Scientist: The target is a metal-sensitive transcriptional regulator from Eubacteriales. Its site is a mostly helical surface with adjoining loops, and the binder is an 85-residue miniprotein.

The target reads: MDSTKRPVIGKYWDRDDLIRRMRRIEGQARGVQAMLDRDEDCKAILTQLAAISGALSQVARVVSACGVVDGIEQAAGPLDPEQIRAILSELNAKGRL

The starting binder reads: GIEELLIEFFDLFSEAEEEIVETIEESDSIEEVREAVEEALENLEEFIEEYGLSEEIRRVLENAFINFIRFILSQYGEYKEELLQ

Predicted structure:
């Protein structure tokens, strides 16, 4: 039977935000392709790759945060999704997430 | 409360990432990276004990933390296999 459960991400975080972040990462990767086609030096390419890695880590933190909250909810009972969204949003705005 | 728990837990996340990545970028030593990972896990253990968390919540937090470290290390391929066994 197919899964009809809503994804955990949508419950605690705007799913479209993560999709937009992934689109930016995709654009950065295309930028590296162009740099390679132009024979840009290795330092410039590595700097761009580091930026991609950092952006990917930020997405991973949000995904991890949603998973942690879901796990706590399963262990300790229901949590207020609106309260959790506010907490995660504040952490993200302060660079913690 | 849950707010403080989450805030402090994700501060540990951020601190661990910063230390591990900095060590990887500044050191050629696998032993120093292993030490940074071990220190991050010790900090998590102290946090869990300070809050007196149930075994079930402890497992959730430990799994998430370890999986996040594995994700960080996977971006530096060679360290993943040696550190994660």
């Amino acid at each position: 039977m197919d899964s009809t459960k809503r994804p955990v991400i949508g419950k605690y975080w705007d799913r479209d935000d993560l999709i937009r972040r992934m689109r930016r990462i995709e654009g950065q990767a295309r930028g590296v392709q162009a740099m390679l086609d132009r024979d840009e030096d290795c330092k410039a390419i590595l700097t761009q790759l580091a930026a991609i890695s950092g952006a990917l880590s930020q997405v991973a933190r949000v995904v991890s945060a949603c998973g942690v909250v879901d796990g706590i909810e399963q262990a300790a009972g229901p949590l207020d999704p609106e309260q959790i969204r506010a907490i995660l949003s504040e952490l993200n705005a302060k660079g913690r997430l | 409360g849950i707010e403080e728990l989450l805030i402090e837990f994700f501060d540990l996340f951020s601190e661990a990432e910063e230390e591990i990545v900095e060590t990887i970028e500044e050191s050629d030593s696998i032993e120093e990276v292993r030490e940074a990972v071990e220190e991050a896990l010790e900090n998590l253990e102290e946090f869990i004990e300070e809050y007196g968390l149930s075994e079930e919540i402890r497992r959730v937090l430990e799994n998430a933390f370890i999986n996040f470290i594995r994700f960080i290390l996977s971006q530096y391929g060679e360290y993943k296999e040696e550190l994660l066994q």

Colleague: All the structures and outcomes here are computed predictions, not measurements, and real binding may differ.

Scientist: What happens if the binder changes serine 14 to aspartate and glutamine 75 to asparagine?

Colleague: Computed binding goes down, so the starting design remains the current lead. In helix 1, Asp14 gains salt bridges to the target's Arg61 and Arg96. In helix 3, the shorter Asn75 keeps a hydrogen bond to target Ser53 but loses the one to Ser57. Either swap could be responsible.

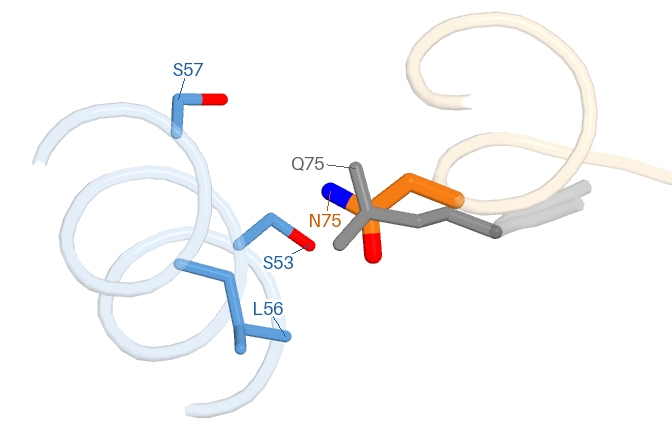
Glutamine 75 to asparagine, old side chain gray and new orange, with target Ser53, Leu56 and Ser57 in blue. Here and below, any dashes link polar atoms that lie close in one sampled model; the text goes by what most predictions agree on, which may be fewer bonds.

Scientist: And phenylalanine 13 to arginine, with glutamate 15 to aspartate?

Colleague: This mutant is far superior by the score and becomes the current lead. Arg13 hydrogen-bonds to target Ser64, where phenylalanine only rested, and position 15, previously unengaged, forms a salt bridge with target Arg96. Binder Glu18 also reaches that arginine. Better polar pairing plausibly helps, though neither swap can be credited alone.

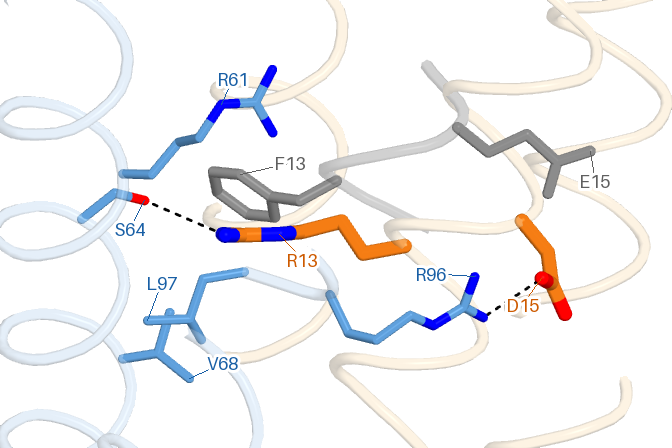
Phenylalanine 13 to arginine and glutamate 15 to aspartate, near target Arg61, Ser64 and Arg96.

Scientist: With those carried forward, what about isoleucine 7 to glutamate and phenylalanine 9 to aspartate?

Colleague: The pair is predicted to destabilize the complex severely. Ile7 covers target Ile87 and Phe9 covers target Val68, but the mutant cannot be placed reliably. Carboxylates probably cost too much to bury against these hydrophobic residues.

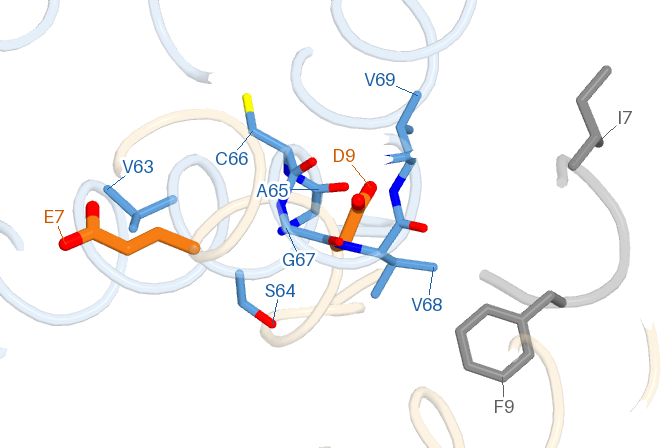
Isoleucine 7 to glutamate and phenylalanine 9 to aspartate, overlaid on the earlier pose near target Val68 and Val69.

Scientist: Leucine 6 to tyrosine and aspartate 11 to arginine?

Colleague: Computed binding goes down sharply. Tyr6 keeps leucine's contacts with target Val69 and Ile72 and adds Leu79 and Ile84. However, position 11 loses its salt bridge and backbone hydrogen bond to target Arg96. Charge repulsion may hurt, as may tyrosine's bulk.

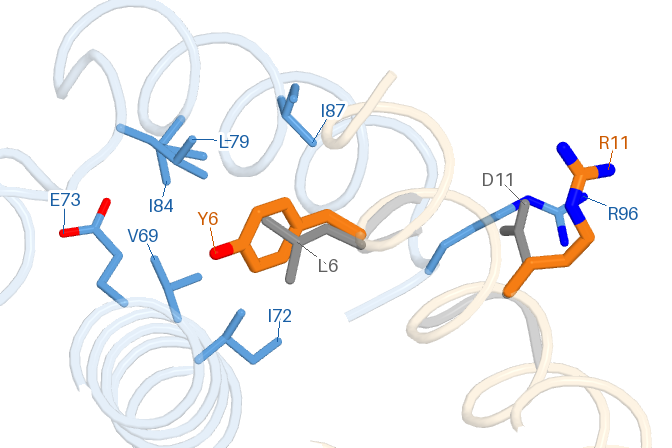
Leucine 6 to tyrosine and aspartate 11 to arginine, with target Val69, Ile72 and Arg96.

Scientist: How about arginine 13 to glutamate and valine 60 to alanine?

Colleague: That is far inferior by the score. Glu13 loses the hydrogen bond to target Ser64 and only grazes Val68, while Ala60 largely gives up valine's packing against target Gly71. Both binder helices lose contact, so the cost may be shared.

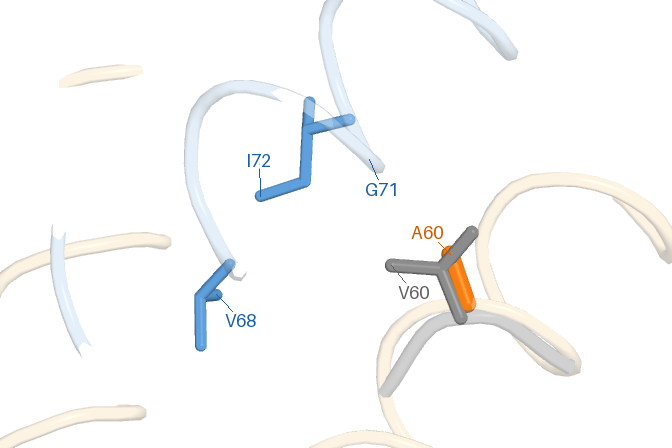
Valine 60 to alanine, beside target Val68, Gly71 and Ile72.

Scientist: Leucine 6 to valine and glutamate 17 to tyrosine?

Colleague: Computed binding holds about level, and the current lead stays. Val6 only brushes the hydrophobic patch that leucine fills, and Tyr17 lies against target Arg61 in place of a salt bridge. New packing elsewhere, including binder Phe10 against target Val69, may compensate.

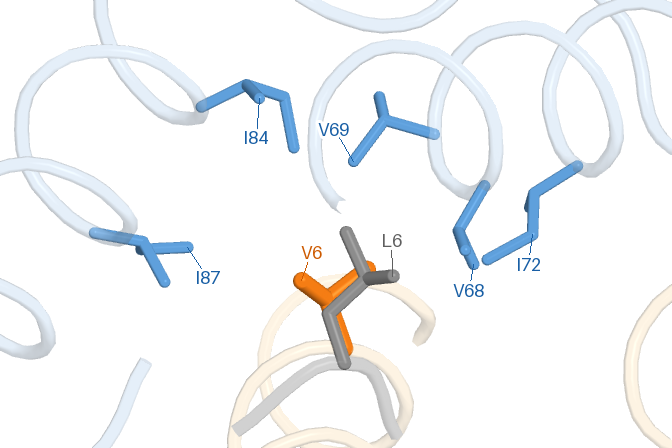
Leucine 6 to valine, among target Val69, Ile72, Ile84 and Ile87.

Scientist: What of isoleucine 7 to valine and glutamate 56 to serine?

Colleague: The score is essentially unchanged, so neither is kept. Val7 still meets target Ile87, while Ser56 mostly withdraws from target Ala75. Smaller side chains appear tolerable here.

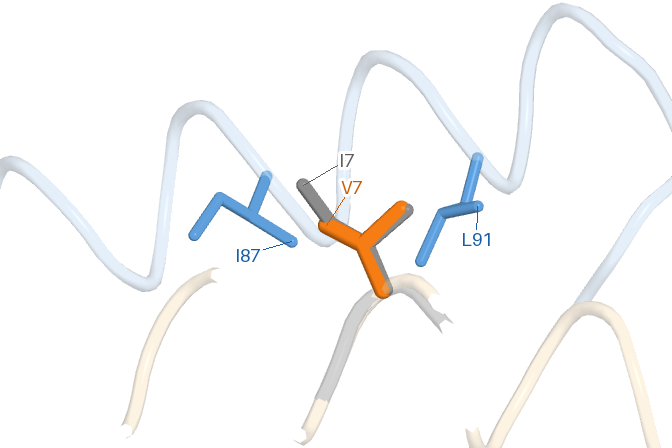
Isoleucine 7 to valine, with target Ile87 and Leu91.

Scientist: Glutamate 18 to glutamine and threonine 23 to valine?

Colleague: Predicted stability hardly moves, and the current lead stands. Neutral Gln18 loses the salt bridge to target Arg96, suggesting that this bridge is dispensable. Position 23 has no lasting target contact either way.

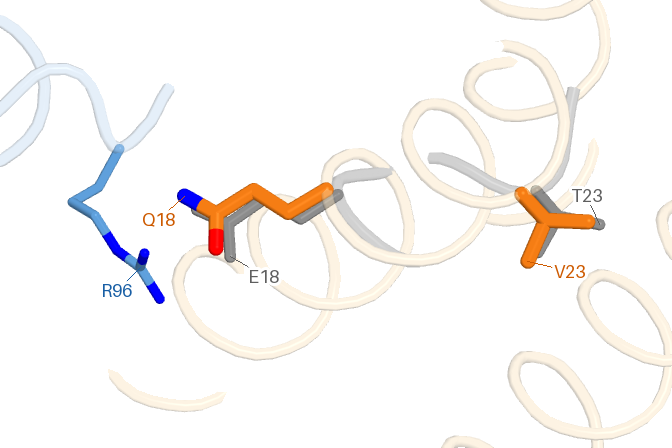
Glutamate 18 to glutamine and threonine 23 to valine, with target Arg96.

Scientist: And phenylalanine 9 to asparagine, with glutamate 18 to lysine?

Colleague: Computed binding goes far down. No dependable arrangement emerges, so the new contacts are unknown. Asparagine removes the ring covering target Val68, and lysine puts a positive charge where glutamate paired with target Arg96. Both could hurt.

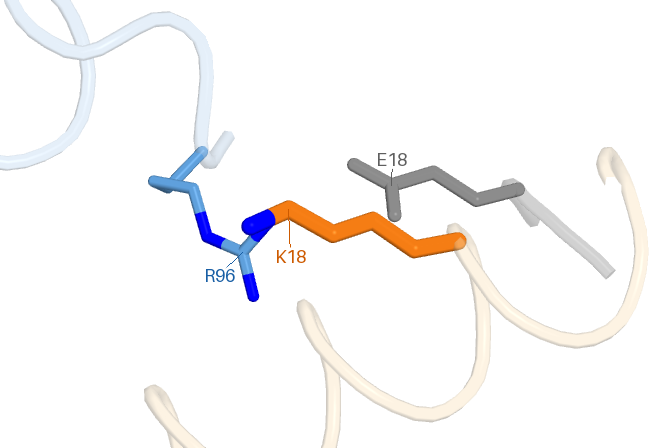
Glutamate 18 to lysine, overlaid on the earlier pose beside target Arg96.

Scientist: Arginine 13 to tyrosine and serine 14 to tyrosine?

Colleague: Together they are predicted to destabilize the complex greatly. Tyr13 rests against target Ser64 and Val68, and Tyr14 against target Arg61, Arg96 and Leu97, also bonding to Arg61's backbone. The old hydrogen bonds to Ser64 and Arg96 vanish, and binder Ile2 loses its packing. Two large rings may shift the helix.

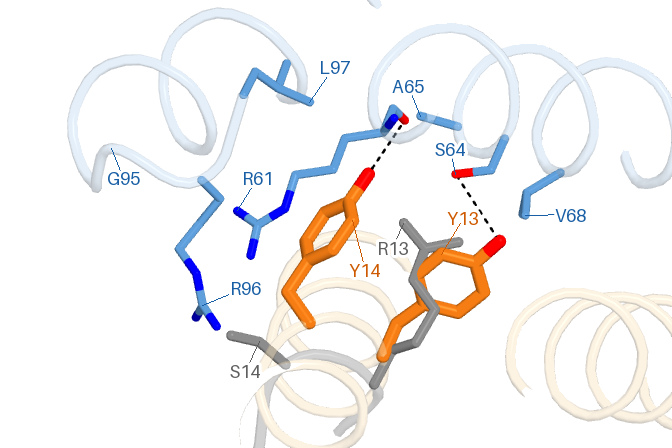
Arginine 13 to tyrosine and serine 14 to tyrosine, near target Arg61, Ser64 and Arg96.

Scientist: What about phenylalanine 10 to glutamate and isoleucine 57 to tyrosine?

Colleague: By the score it is far inferior, with no trustworthy placement. Phe10 normally nestles among target Ala65, Val68, Leu88, Leu91 and Leu97, whereas binder Ile57 only skims the surface. A charge in that hydrophobic pocket is the likelier problem.

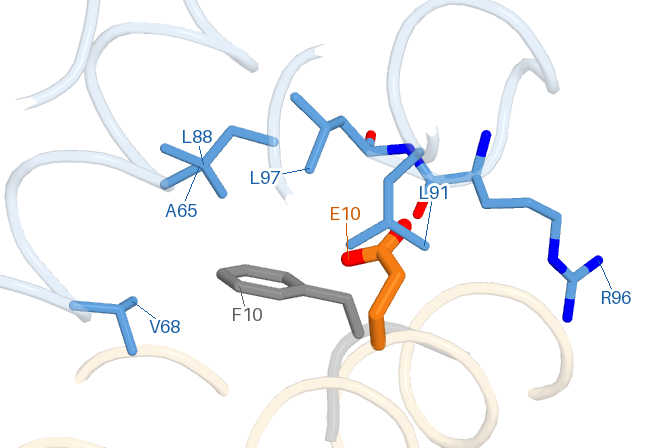
Phenylalanine 10 to glutamate, overlaid on the earlier pose among target Val68, Leu88, Leu91 and Leu97.

Scientist: Isoleucine 57 to methionine and valine 60 to tryptophan?

Colleague: Here computed binding goes down. Met57 turns a glancing contact into packing against target Ile72, Ala75 and Ala76, and Trp60 sits on target Gly71 as valine does. These contacts do not explain the decline.

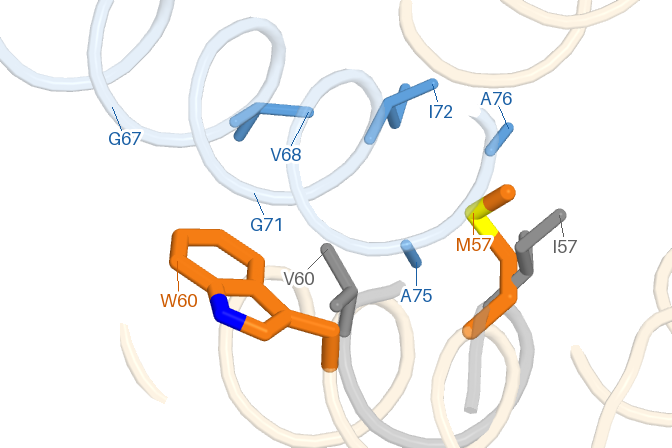
Isoleucine 57 to methionine and valine 60 to tryptophan, with target Gly71, Ile72, Ala75 and Ala76.

Scientist: Phenylalanine 10 to glutamine and glutamate 56 to methionine?

Colleague: This mutant is predicted to destabilize the complex strongly. Its placement is too uncertain to say whether Met56 keeps glutamate's contact with target Ala75. Even an uncharged polar residue seems a poor substitute for Phe10, although that swap is not isolated.

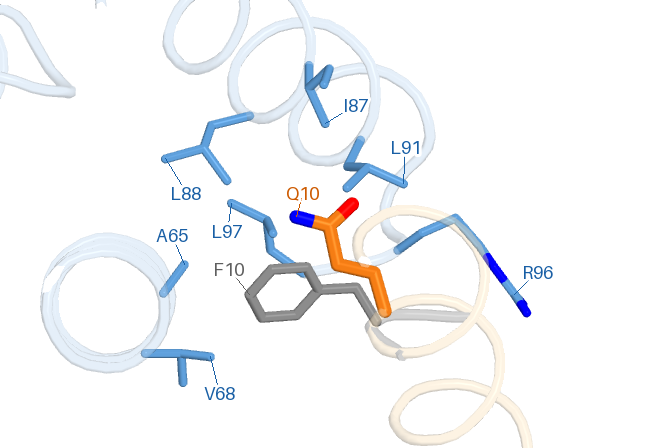
Phenylalanine 10 to glutamine, overlaid on the earlier pose among target Ala65, Val68, Leu91 and Leu97.

Scientist: How do serine 14 to alanine and phenylalanine 68 to leucine fare?

Colleague: They roughly tie with the current lead, which stays. Ala14 still touches target Arg96 without serine's hydrogen bond, and binder Leu68 scarcely reaches target Arg61, where the ring rested. Binder Arg13 also loses its bond to target Ser64, so that bond alone seems not to be decisive.

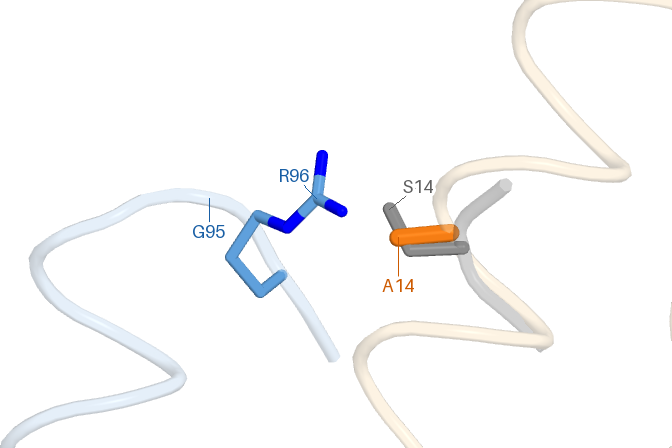
Serine 14 to alanine, beside target Gly95 and Arg96.

Scientist: Glutamate 3 to aspartate and leucine 6 to alanine?

Colleague: Computed binding goes down steeply, and the binder's position becomes uncertain. Glu3 lies against target Gln83 and Ile87, and Leu6 against target Val69 and Ile72. Shortening both probably removes too much packing.

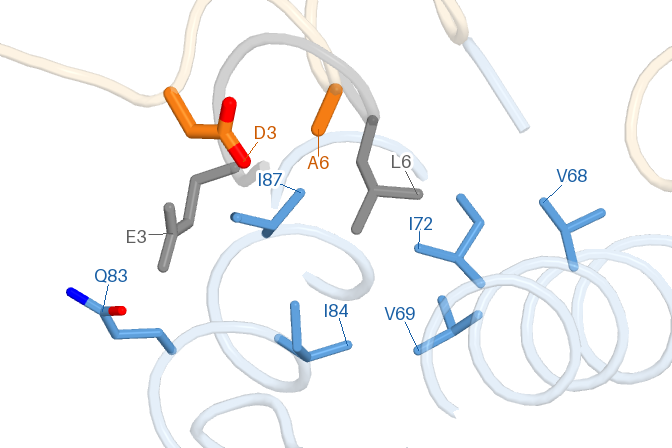
Glutamate 3 to aspartate and leucine 6 to alanine, overlaid on the earlier pose near target Val69, Ile72, Gln83 and Ile87.

Scientist: Glutamate 3 to tyrosine and aspartate 11 to glutamate?

Colleague: This mutant is predicted to stabilize the complex and becomes the current lead. Tyr3 retains target Gln83 and Ile87, adds Leu79 and Ile84, and hydrogen-bonds to the backbone of Asp80. Glu11 preserves aspartate's bonds to target Arg96 while also packing against it and Leu91. Greater reach with suitable chemistry may help at either position.

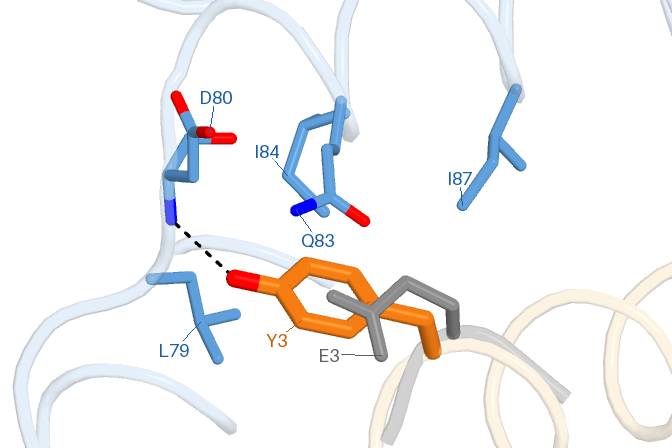
Glutamate 3 to tyrosine, with target Leu79, Asp80, Gln83, Ile84 and Ile87.

Scientist: From there, isoleucine 7 to valine and glutamine 75 to leucine?

Colleague: Computed binding stays about the same, so neither is adopted. Val7 maintains the contact with target Ile87, and binder position 75 remains only loosely near target Ser53, now brushing Ser57 too.

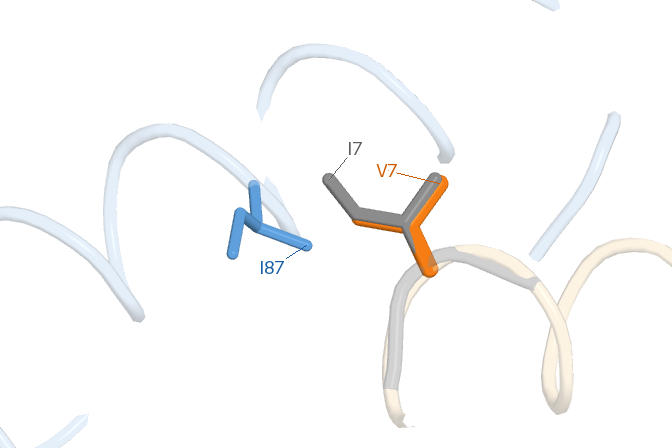
Isoleucine 7 to valine, against target Ile87.

Scientist: Which design is best overall?

Colleague: The one carrying Tyr3, Glu11, Arg13 and Asp15. It is far superior to the start by the score, with a confidently predicted interface.

Its sequence is: GIYELLIEFFELRSDAEEEIVETIEESDSIEEVREAVEEALENLEEFIEEYGLSEEIRRVLENAFINFIRFILSQYGEYKEELLQ

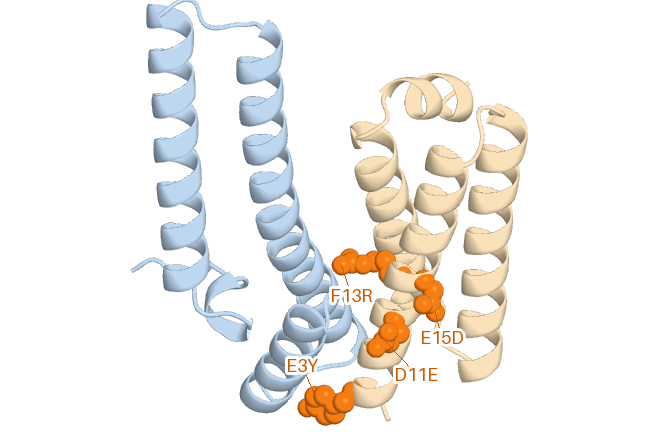
The final complex, target pale blue and binder pale orange, with side chains changed from the start as orange spheres.

Scientist: So what does this target want from a binder?

Colleague: The predictions favor a hydrophobic face on helix 1: tyrosine at 3, leucine at 6, isoleucine or valine at 7, and phenylalanines at 9 and 10. Beside it, they favor arginine at 13 near target Ser64, and acidic residues at 11 and 15 facing target Arg96. Helix 3 seems more forgiving at binder positions 56 and 68, though valine remains preferred at 60.

Because the swaps come in pairs, individual roles are inferred. With that caution, the predictions argue against polar residues at 9 or 10, positive charges facing Arg96, shortening 3 and 6 together, and tyrosines at both 13 and 14, even when the extra bulk adds contacts.